# A minibinder on a DUF1877 domain, one variant at a time

The starting design was a 63-residue minibinder that lay with two helices against its target, a DUF1877 domain-containing protein from Planctomycetota.

Target sequence: MGILSDFFIADPTRAPNYAGGDAFDAADQCQLKSITPLQAAQFLAVLRGREYDVDLLGEFQLITPEDAEEWTTTVPQDMLEGLARIGDVEITDIAAQFAQATAEELGWSPDDFAPIVADLSTLARRAAETGKEMYLWNSL

Starting design: NIAKDLRILVRMYYGADQRSEGEDRVPVSVKLPDGSVVEVYVPEEDKAILDAFLRKFFGVEIQ

The two are predicted to dock like this:
Amino acid sequence: MGILSDFFIADPTRAPNYAGGDAFDAADQCQLKSITPLQAAQFLAVLRGREYDVDLLGEFQLITPEDAEEWTTTVPQDMLEGLARIGDVEITDIAAQFAQATAEELGWSPDDFAPIVADLSTLARRAAETGKEMYLWNSL
Amino acid sequence: NIAKDLRILVRMYYGADQRSEGEDRVPVSVKLPDGSVVEVYVPEEDKAILDAFLRKFFGVEIQ
Repeated sequence: MGILSDFFIADPTRAPNYAGGDAFDAADQCQLKSITPLQAAQFLAVLRGREYDVDLLGEFQLITPEDAEEWTTTVPQDMLEGLARIGDVEITDIAAQFAQATAEELGWSPDDFAPIVADLSTLARRAAETGKEMYLWNSL
Repeated sequence: NIAKDLRILVRMYYGADQRSEGEDRVPVSVKLPDGSVVEVYVPEEDKAILDAFLRKFFGVEIQ
């Protein structure tokens, strides 16, 4: 059982008010579990073709108070662009790489990740089409 | 800021409501490369897991 984890797209002025997304369009959110900014940074490393480094974590900027019980960070623009560029033929390979990068923490299979990669790619393309930015929300 | 990220991530992995009445949780001090010290509260039985987490994702060890 993992922490609630929503990738969502929004105008920057709206993003801090996400709060689980009840007032947000369902098409503008991808609701997952167990994906913290750490996993997102591991995904970014894969998309950049590099190994994880702690400096990647710092690219996800917290936009909510540190002492809250839910948190939202920015997602770097090049991560959004990388997700948007994932084509159908690439999904299986990228899903396997996400699974390998997160294996010790999550233990999920490439098959578990394939629909997640597809959904994140769809969300990222929608962000580009609607001029919105991407964020990651986590709640206990 | 690495200290902030560490505190938040530890809360995400080990549970958020670490009230002082949780006798199963102990303070652990982590010295960061910049010399600052971050204190986090984790279950005592998870100290080895926390050490592995810190080495893998932050490149540091617990004291």

The binder's first helix set I8 and M12 against target W71, and L9 against target L38 and L57. Its second helix brought F53, F57 and F58 to a largely nonpolar patch formed by target L38, Y52, V54 and L57, while binder K56 paired with target E104 and E105. All structures and binding outcomes described here were computed, not measured.

## 1. K4->N/Y13->M

In the binder's first helix, K4 rested on target L62 and E66, and Y13 lay against target T36 and hydrogen-bonded to Q39. The calculation disfavored the variant, and the starting design remained the working design. No reliable pose emerged. Losing a positive charge near a glutamate may have mattered, as may losing the tyrosine hydroxyl.

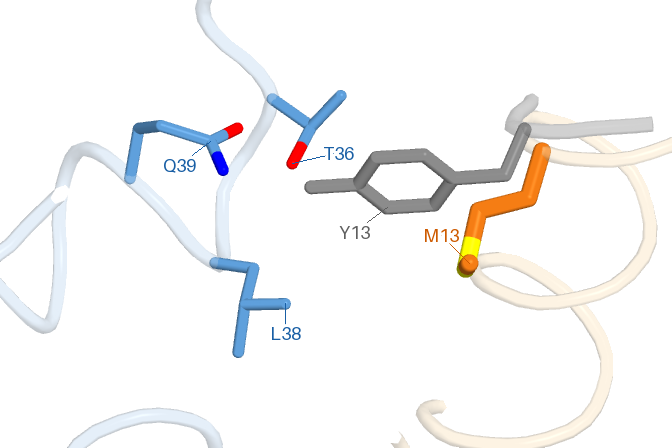
Y13->M near target T36, L38 and Q39, overlaid on the earlier pose, with the old side chain gray, the new one orange and target residues blue. These views use one predicted model apiece and draw its polar contacts as dashes; a bond that most other predictions lack is treated as absent in the text.

## 2. D5->H/Y13->Q

Binder D5, in the first helix, touched target L57, while Y13 met target T36 and Q39. Predicted binding was much stronger, and this became the working design.

H5 packed against target L57 and G58 and hydrogen-bonded to the backbone of L57 and F60. Binder Q13 found no lasting partner, L9 left target L57, and R11 lost its bond to the target E66 backbone. Histidine is the likelier source of the gain, though it was not isolated: its ring can both pack and donate hydrogen bonds, whereas aspartate is costly to bury.

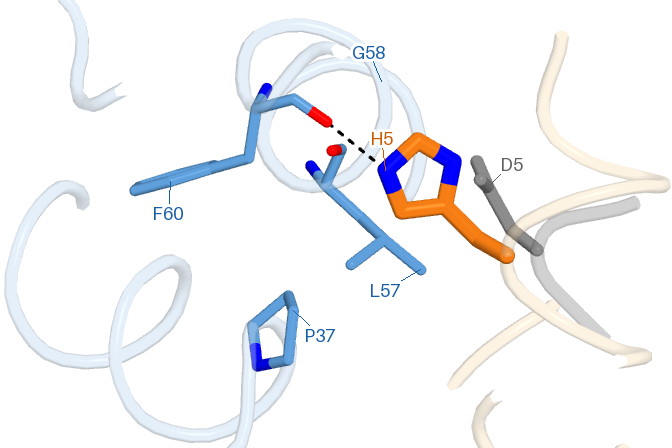
D5->H beside target P37, L57, G58 and F60.

## 3. R7->H/M12->V/K56->N

Binder R7 formed a salt bridge with target E66, as K56 did with target E104 and E105. M12 nestled among target I3, T36, P37, W71 and N138. The modelled interface deteriorated sharply, and the changes were dropped. The binder could not be placed with confidence. Valine probably lacked methionine's reach, and the other changes removed positive charge facing acidic residues.

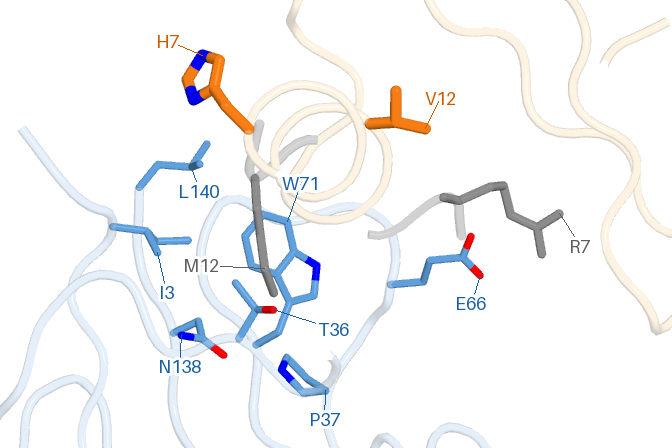
M12->V and R7->H, overlaid on the earlier pose, with target I3, T36, P37, E66, W71, N138 and L140.

## 4. H5->F/R7->A/F58->L

Binder H5 bonded to the target backbone, R7 paired with target E66, and F58, in the second helix, covered target V54 and L57. The variant was predicted to bind far more weakly and was set aside, its pose uncertain. Phenylalanine cannot reproduce histidine's hydrogen bonds, and the smaller residues at 7 and 58 may have added to the loss.

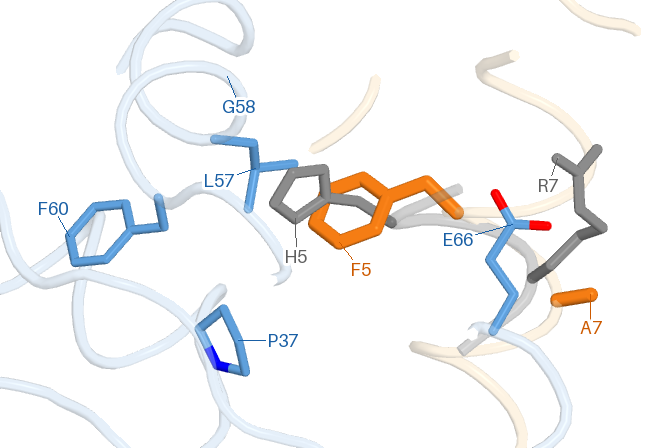
H5->F and R7->A with target P37, L57, G58, F60 and E66.

## 5. N1->S/R7->F

N1, at the binder's tip, had no persistent contact, while R7 lay along target E66 in a salt bridge. These changes were predicted to stabilize the complex and entered the working design.

S1 stayed free, F7 packed against target E66, and binder K4 picked up a contact with target L62. The salt bridge was evidently dispensable, perhaps because exposed ion pairs contribute little and a ring can cover the glutamate's methylene groups.

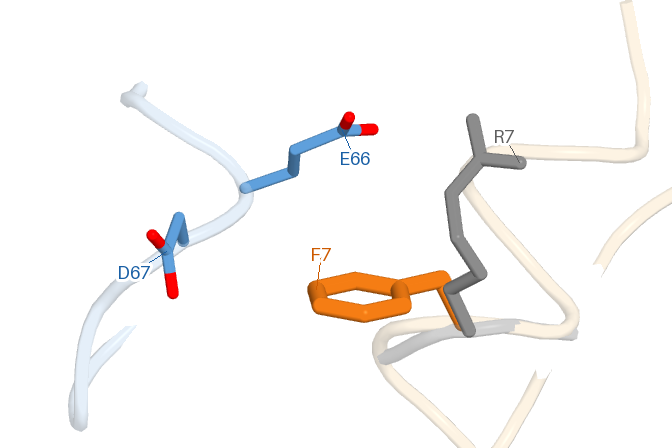
R7->F beside target E66 and D67.

## 6. F7->R/L9->V/F57->I

Binder F7 lay on target E66, and L9 on target T36 and L38. Binder F57 spanned target L38, Q42, Y52 and E105, with its backbone bonded to Y52. The calculation strongly disfavored this variant, so the working design stood.

R7 regained its salt bridge, but V9 touched only target P37 and I57 only target L38. Binder K56 gained a bond to the target A101 backbone, while R11 lost a salt bridge to target D67. Since arginine at 7 had served in variant 2, the smaller, beta-branched residues at 9 and 57 probably did most of the harm.

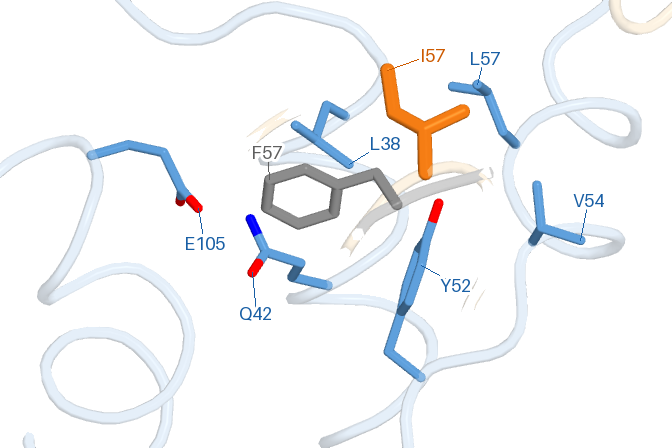
F57->I among target L38, Q42, Y52, V54, L57 and E105.

## 7. R11->K/Q13->Y/F57->Y

Binder R11 rested on target W71, paired with D67 and bonded to the A68 backbone. Q13 had no regular contact, and F57 lay among target L38, Q42, Y52 and E105. Predicted binding was about the same, and nothing was carried forward.

K11 kept target W71 and A68 but not D67. Y13 hydrogen-bonded to target T36 and Q39. Y57 left target Q42 and bonded to E105, which lost its salt bridge with binder K56. Gains and losses may have cancelled.

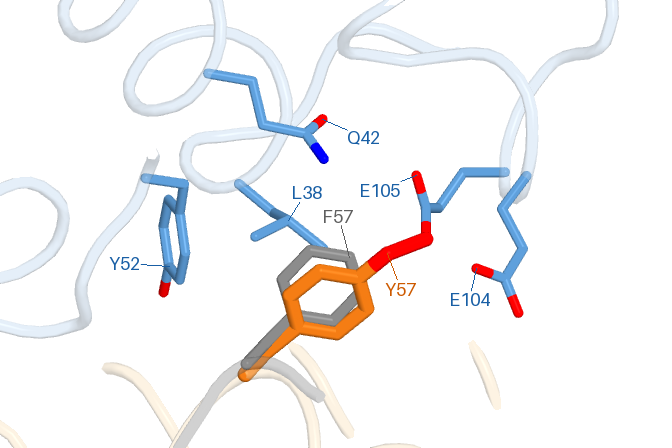
F57->Y with target L38, Q42, Y52, E104 and E105.

## 8. Q13->Y/F57->Y

The free Q13 and the well-packed F57 of the binder were again replaced, this time with R11 retained. The calculation showed no clear preference, leaving the working design as it was.

The tyrosines made the same hydrogen bonds as before, and Y13 also touched target L38. The salt bridges to target D67 and E105 again disappeared. Comparison with variant 7 suggests that lysine and arginine were about equivalent at binder position 11.

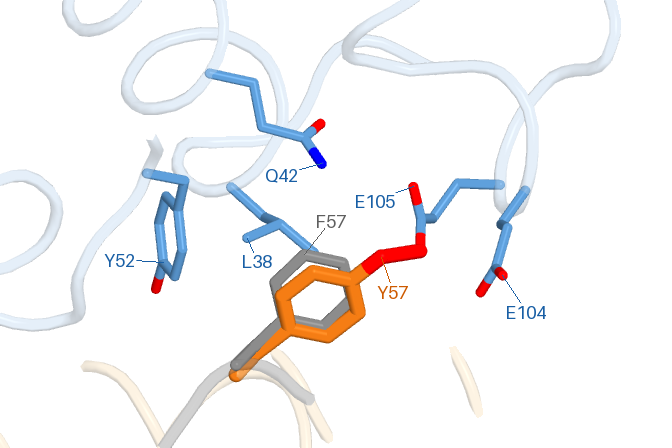
F57->Y amid target L38, Q42, Y52, E104 and E105.

## 9. H5->W/F58->V

Binder H5 and F58 both touched target L57, with H5 also bonding to its backbone and F58 extending to target V54. The pair was predicted to destabilize the complex greatly and was discarded. No dependable pose was found. Tryptophan may have been too bulky for the histidine site, or valine too short to replace the phenyl ring.

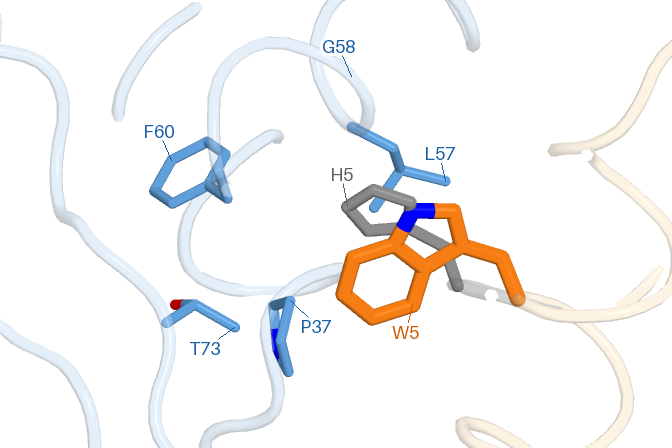
H5->W near target P37, L57, G58, F60 and T73.

## 10. H5->F/I8->W/A16->L

Binder H5 held the backbone of target L57 and F60, I8 fitted against target L62, E66 and W71, and the loop residue A16 grazed target L140. Predicted binding was far weaker, with no trustworthy placement, and the variant was rejected. Every change added bulk, so crowding is plausible, along with the loss of histidine's hydrogen bonds.

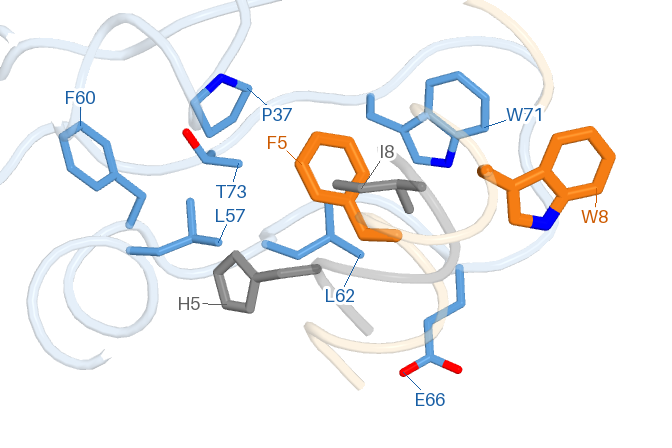
H5->F and I8->W with target P37, L57, F60, L62, E66, W71 and T73.

## 11. I2->L/R19->K

Both positions lay in binder loops, I2 touching target V54 and R19 making no sustained contact. The modelled interface was essentially unchanged, and the working design was retained. L2 still met target V54 and K19 remained free, as would be expected of conservative changes at the periphery.

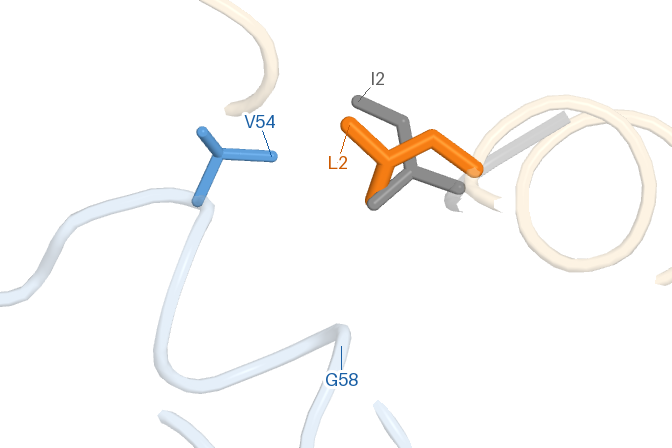
I2->L beside target V54 and G58.

## 12. V10->A/Q13->Y/F57->Y

Neither V10 nor Q13, in the binder's first helix, held a steady contact, whereas F57 packed against target L38, Q42, Y52 and E105. The variant was predicted to bind more tightly and became the working design.

The tyrosines behaved as in variant 8, and the same salt bridges were lost. Now, however, binder R11 paired with target E69 and touched L140, and binder Q18 bonded to target E66. Only V10->A distinguished this variant from variant 8, so it earned the credit in this background. A10 had no lasting target contact, which implies an indirect effect: alanine suits helices better than valine and may have let its neighbors settle differently.

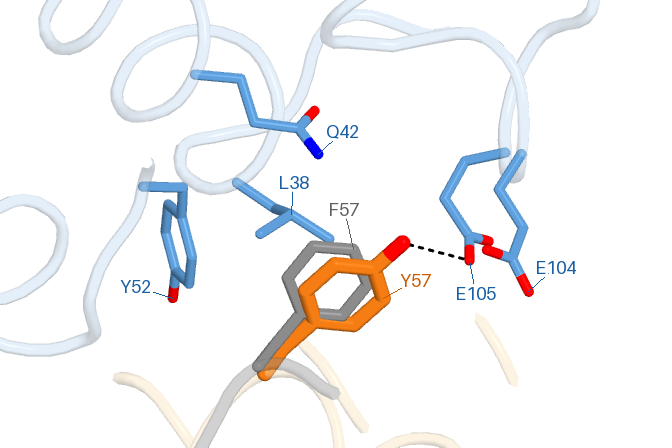
F57->Y alongside target L38, Q42, Y52, E104 and E105.

## 13. H5->T/M12->H/Y13->Q

Binder H5 gripped the target backbone, M12 packed among target I3, T36, W71 and N138, and Y13 bonded to target T36 and Q39. The changes were heavily disfavored by the calculation and were not kept. The pose was unreliable. Glutamine at 13 had been tolerated earlier, so suspicion falls on the short threonine and on a rigid, polar ring replacing methionine.

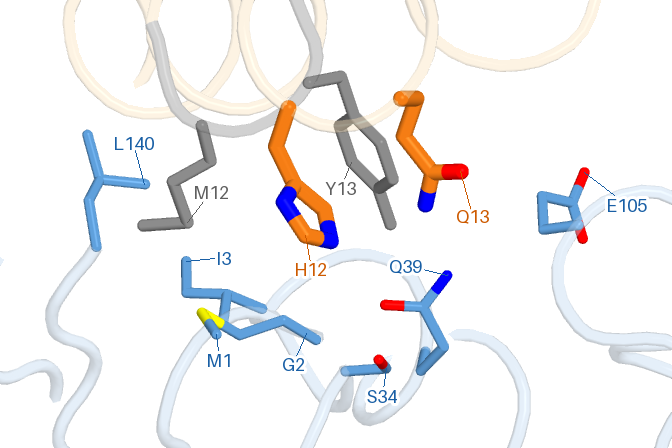
M12->H and Y13->Q with target M1, G2, I3, S34, Q39, E105 and L140.

## 14. F7->E/Y13->W

Binder F7 covered target E66, while Y13 packed on target T36 and L38 and bonded to T36 and Q39. The modelled interface deteriorated severely, and the working design stayed. No convincing pose remained. Glutamate would be expected to repel target E66, and tryptophan may not have fitted the tyrosine's place.

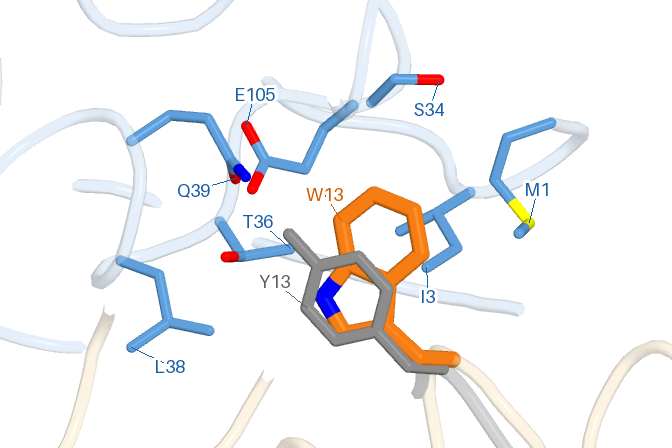
Y13->W with target M1, I3, S34, T36, L38, Q39 and E105.

## 15. H5->L/L9->H/R11->V

Binder H5 and L9 both met target L57, while R11 engaged target A68, E69, W71 and L140. Much weaker binding was predicted, and the variant was abandoned without a credible pose. The changes probably mismatched the surface, removing hydrogen-bond donors at 5 and 11 and putting a polar ring against a leucine.

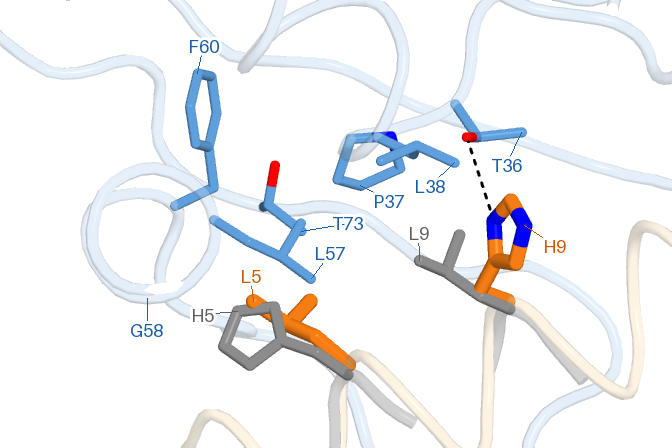
H5->L and L9->H near target T36, P37, L38, L57, G58, F60 and T73.

## 16. H5->R/Q18->K

Binder H5 bonded to the backbone of target L57 and F60, and the loop residue Q18 bonded to target E66. The changes were predicted to destabilize the complex substantially and were left out. The binder's placement became uncertain. Lysine should be compatible with a nearby glutamate, so the likelier cause is that long, charged arginine could not substitute for compact histidine.

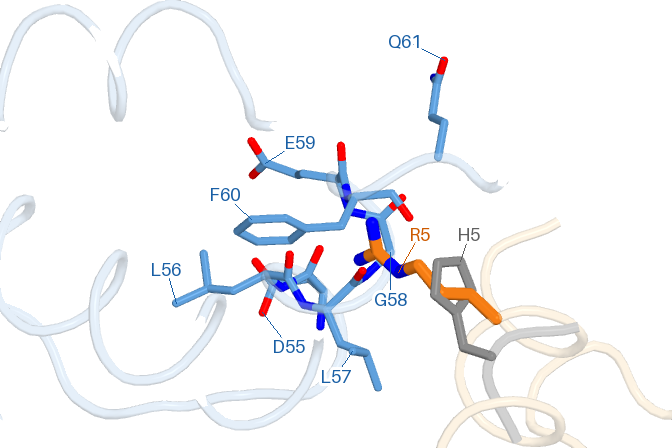
H5->R, overlaid on the earlier pose, with target D55, L56, L57, G58, E59, F60 and Q61.

## What the target asks of a binder

Variant 12 was the best overall, with a confidently modelled interface and far stronger predicted binding than the start. It carried N1->S/D5->H/R7->F/V10->A/F57->Y, with position 13 back at its original tyrosine.

Final design: SIAKHLFILARMYYGADQRSEGEDRVPVSVKLPDGSVVEVYVPEEDKAILDAFLRKYFGVEIQ

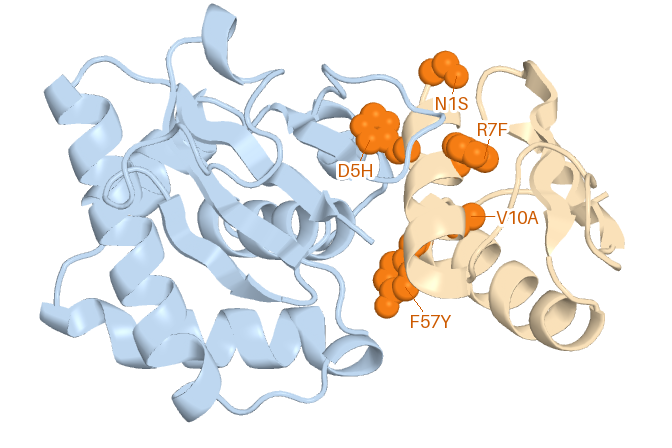
The whole final complex, with the target pale blue, the binder pale orange and side chains that differ from the start as orange spheres.

The predictions favor histidine at binder position 5, where it both packs and bonds to the backbone of target L57 and F60. Every variant that replaced it fared much worse, although each carried other changes. They also favor a nonpolar core: binder I8 and M12 against target W71, L9 and F58 against target L57, F53 against target L38, and phenylalanine or tyrosine at 57 beside target Y52.

Around this core, the calculations favor phenylalanine at binder position 7, alanine at 10, a long basic residue at 11 and lysine at 56 facing target E104. Tyrosine and glutamine both served at 13, and positions 2 and 19 accepted conservative changes. Judging from combined changes, the features to avoid are smaller or polar residues at 9 and 12, smaller aliphatic ones at 57 and 58, tryptophan at 5, 8 or 13, and a negative charge opposite target E66.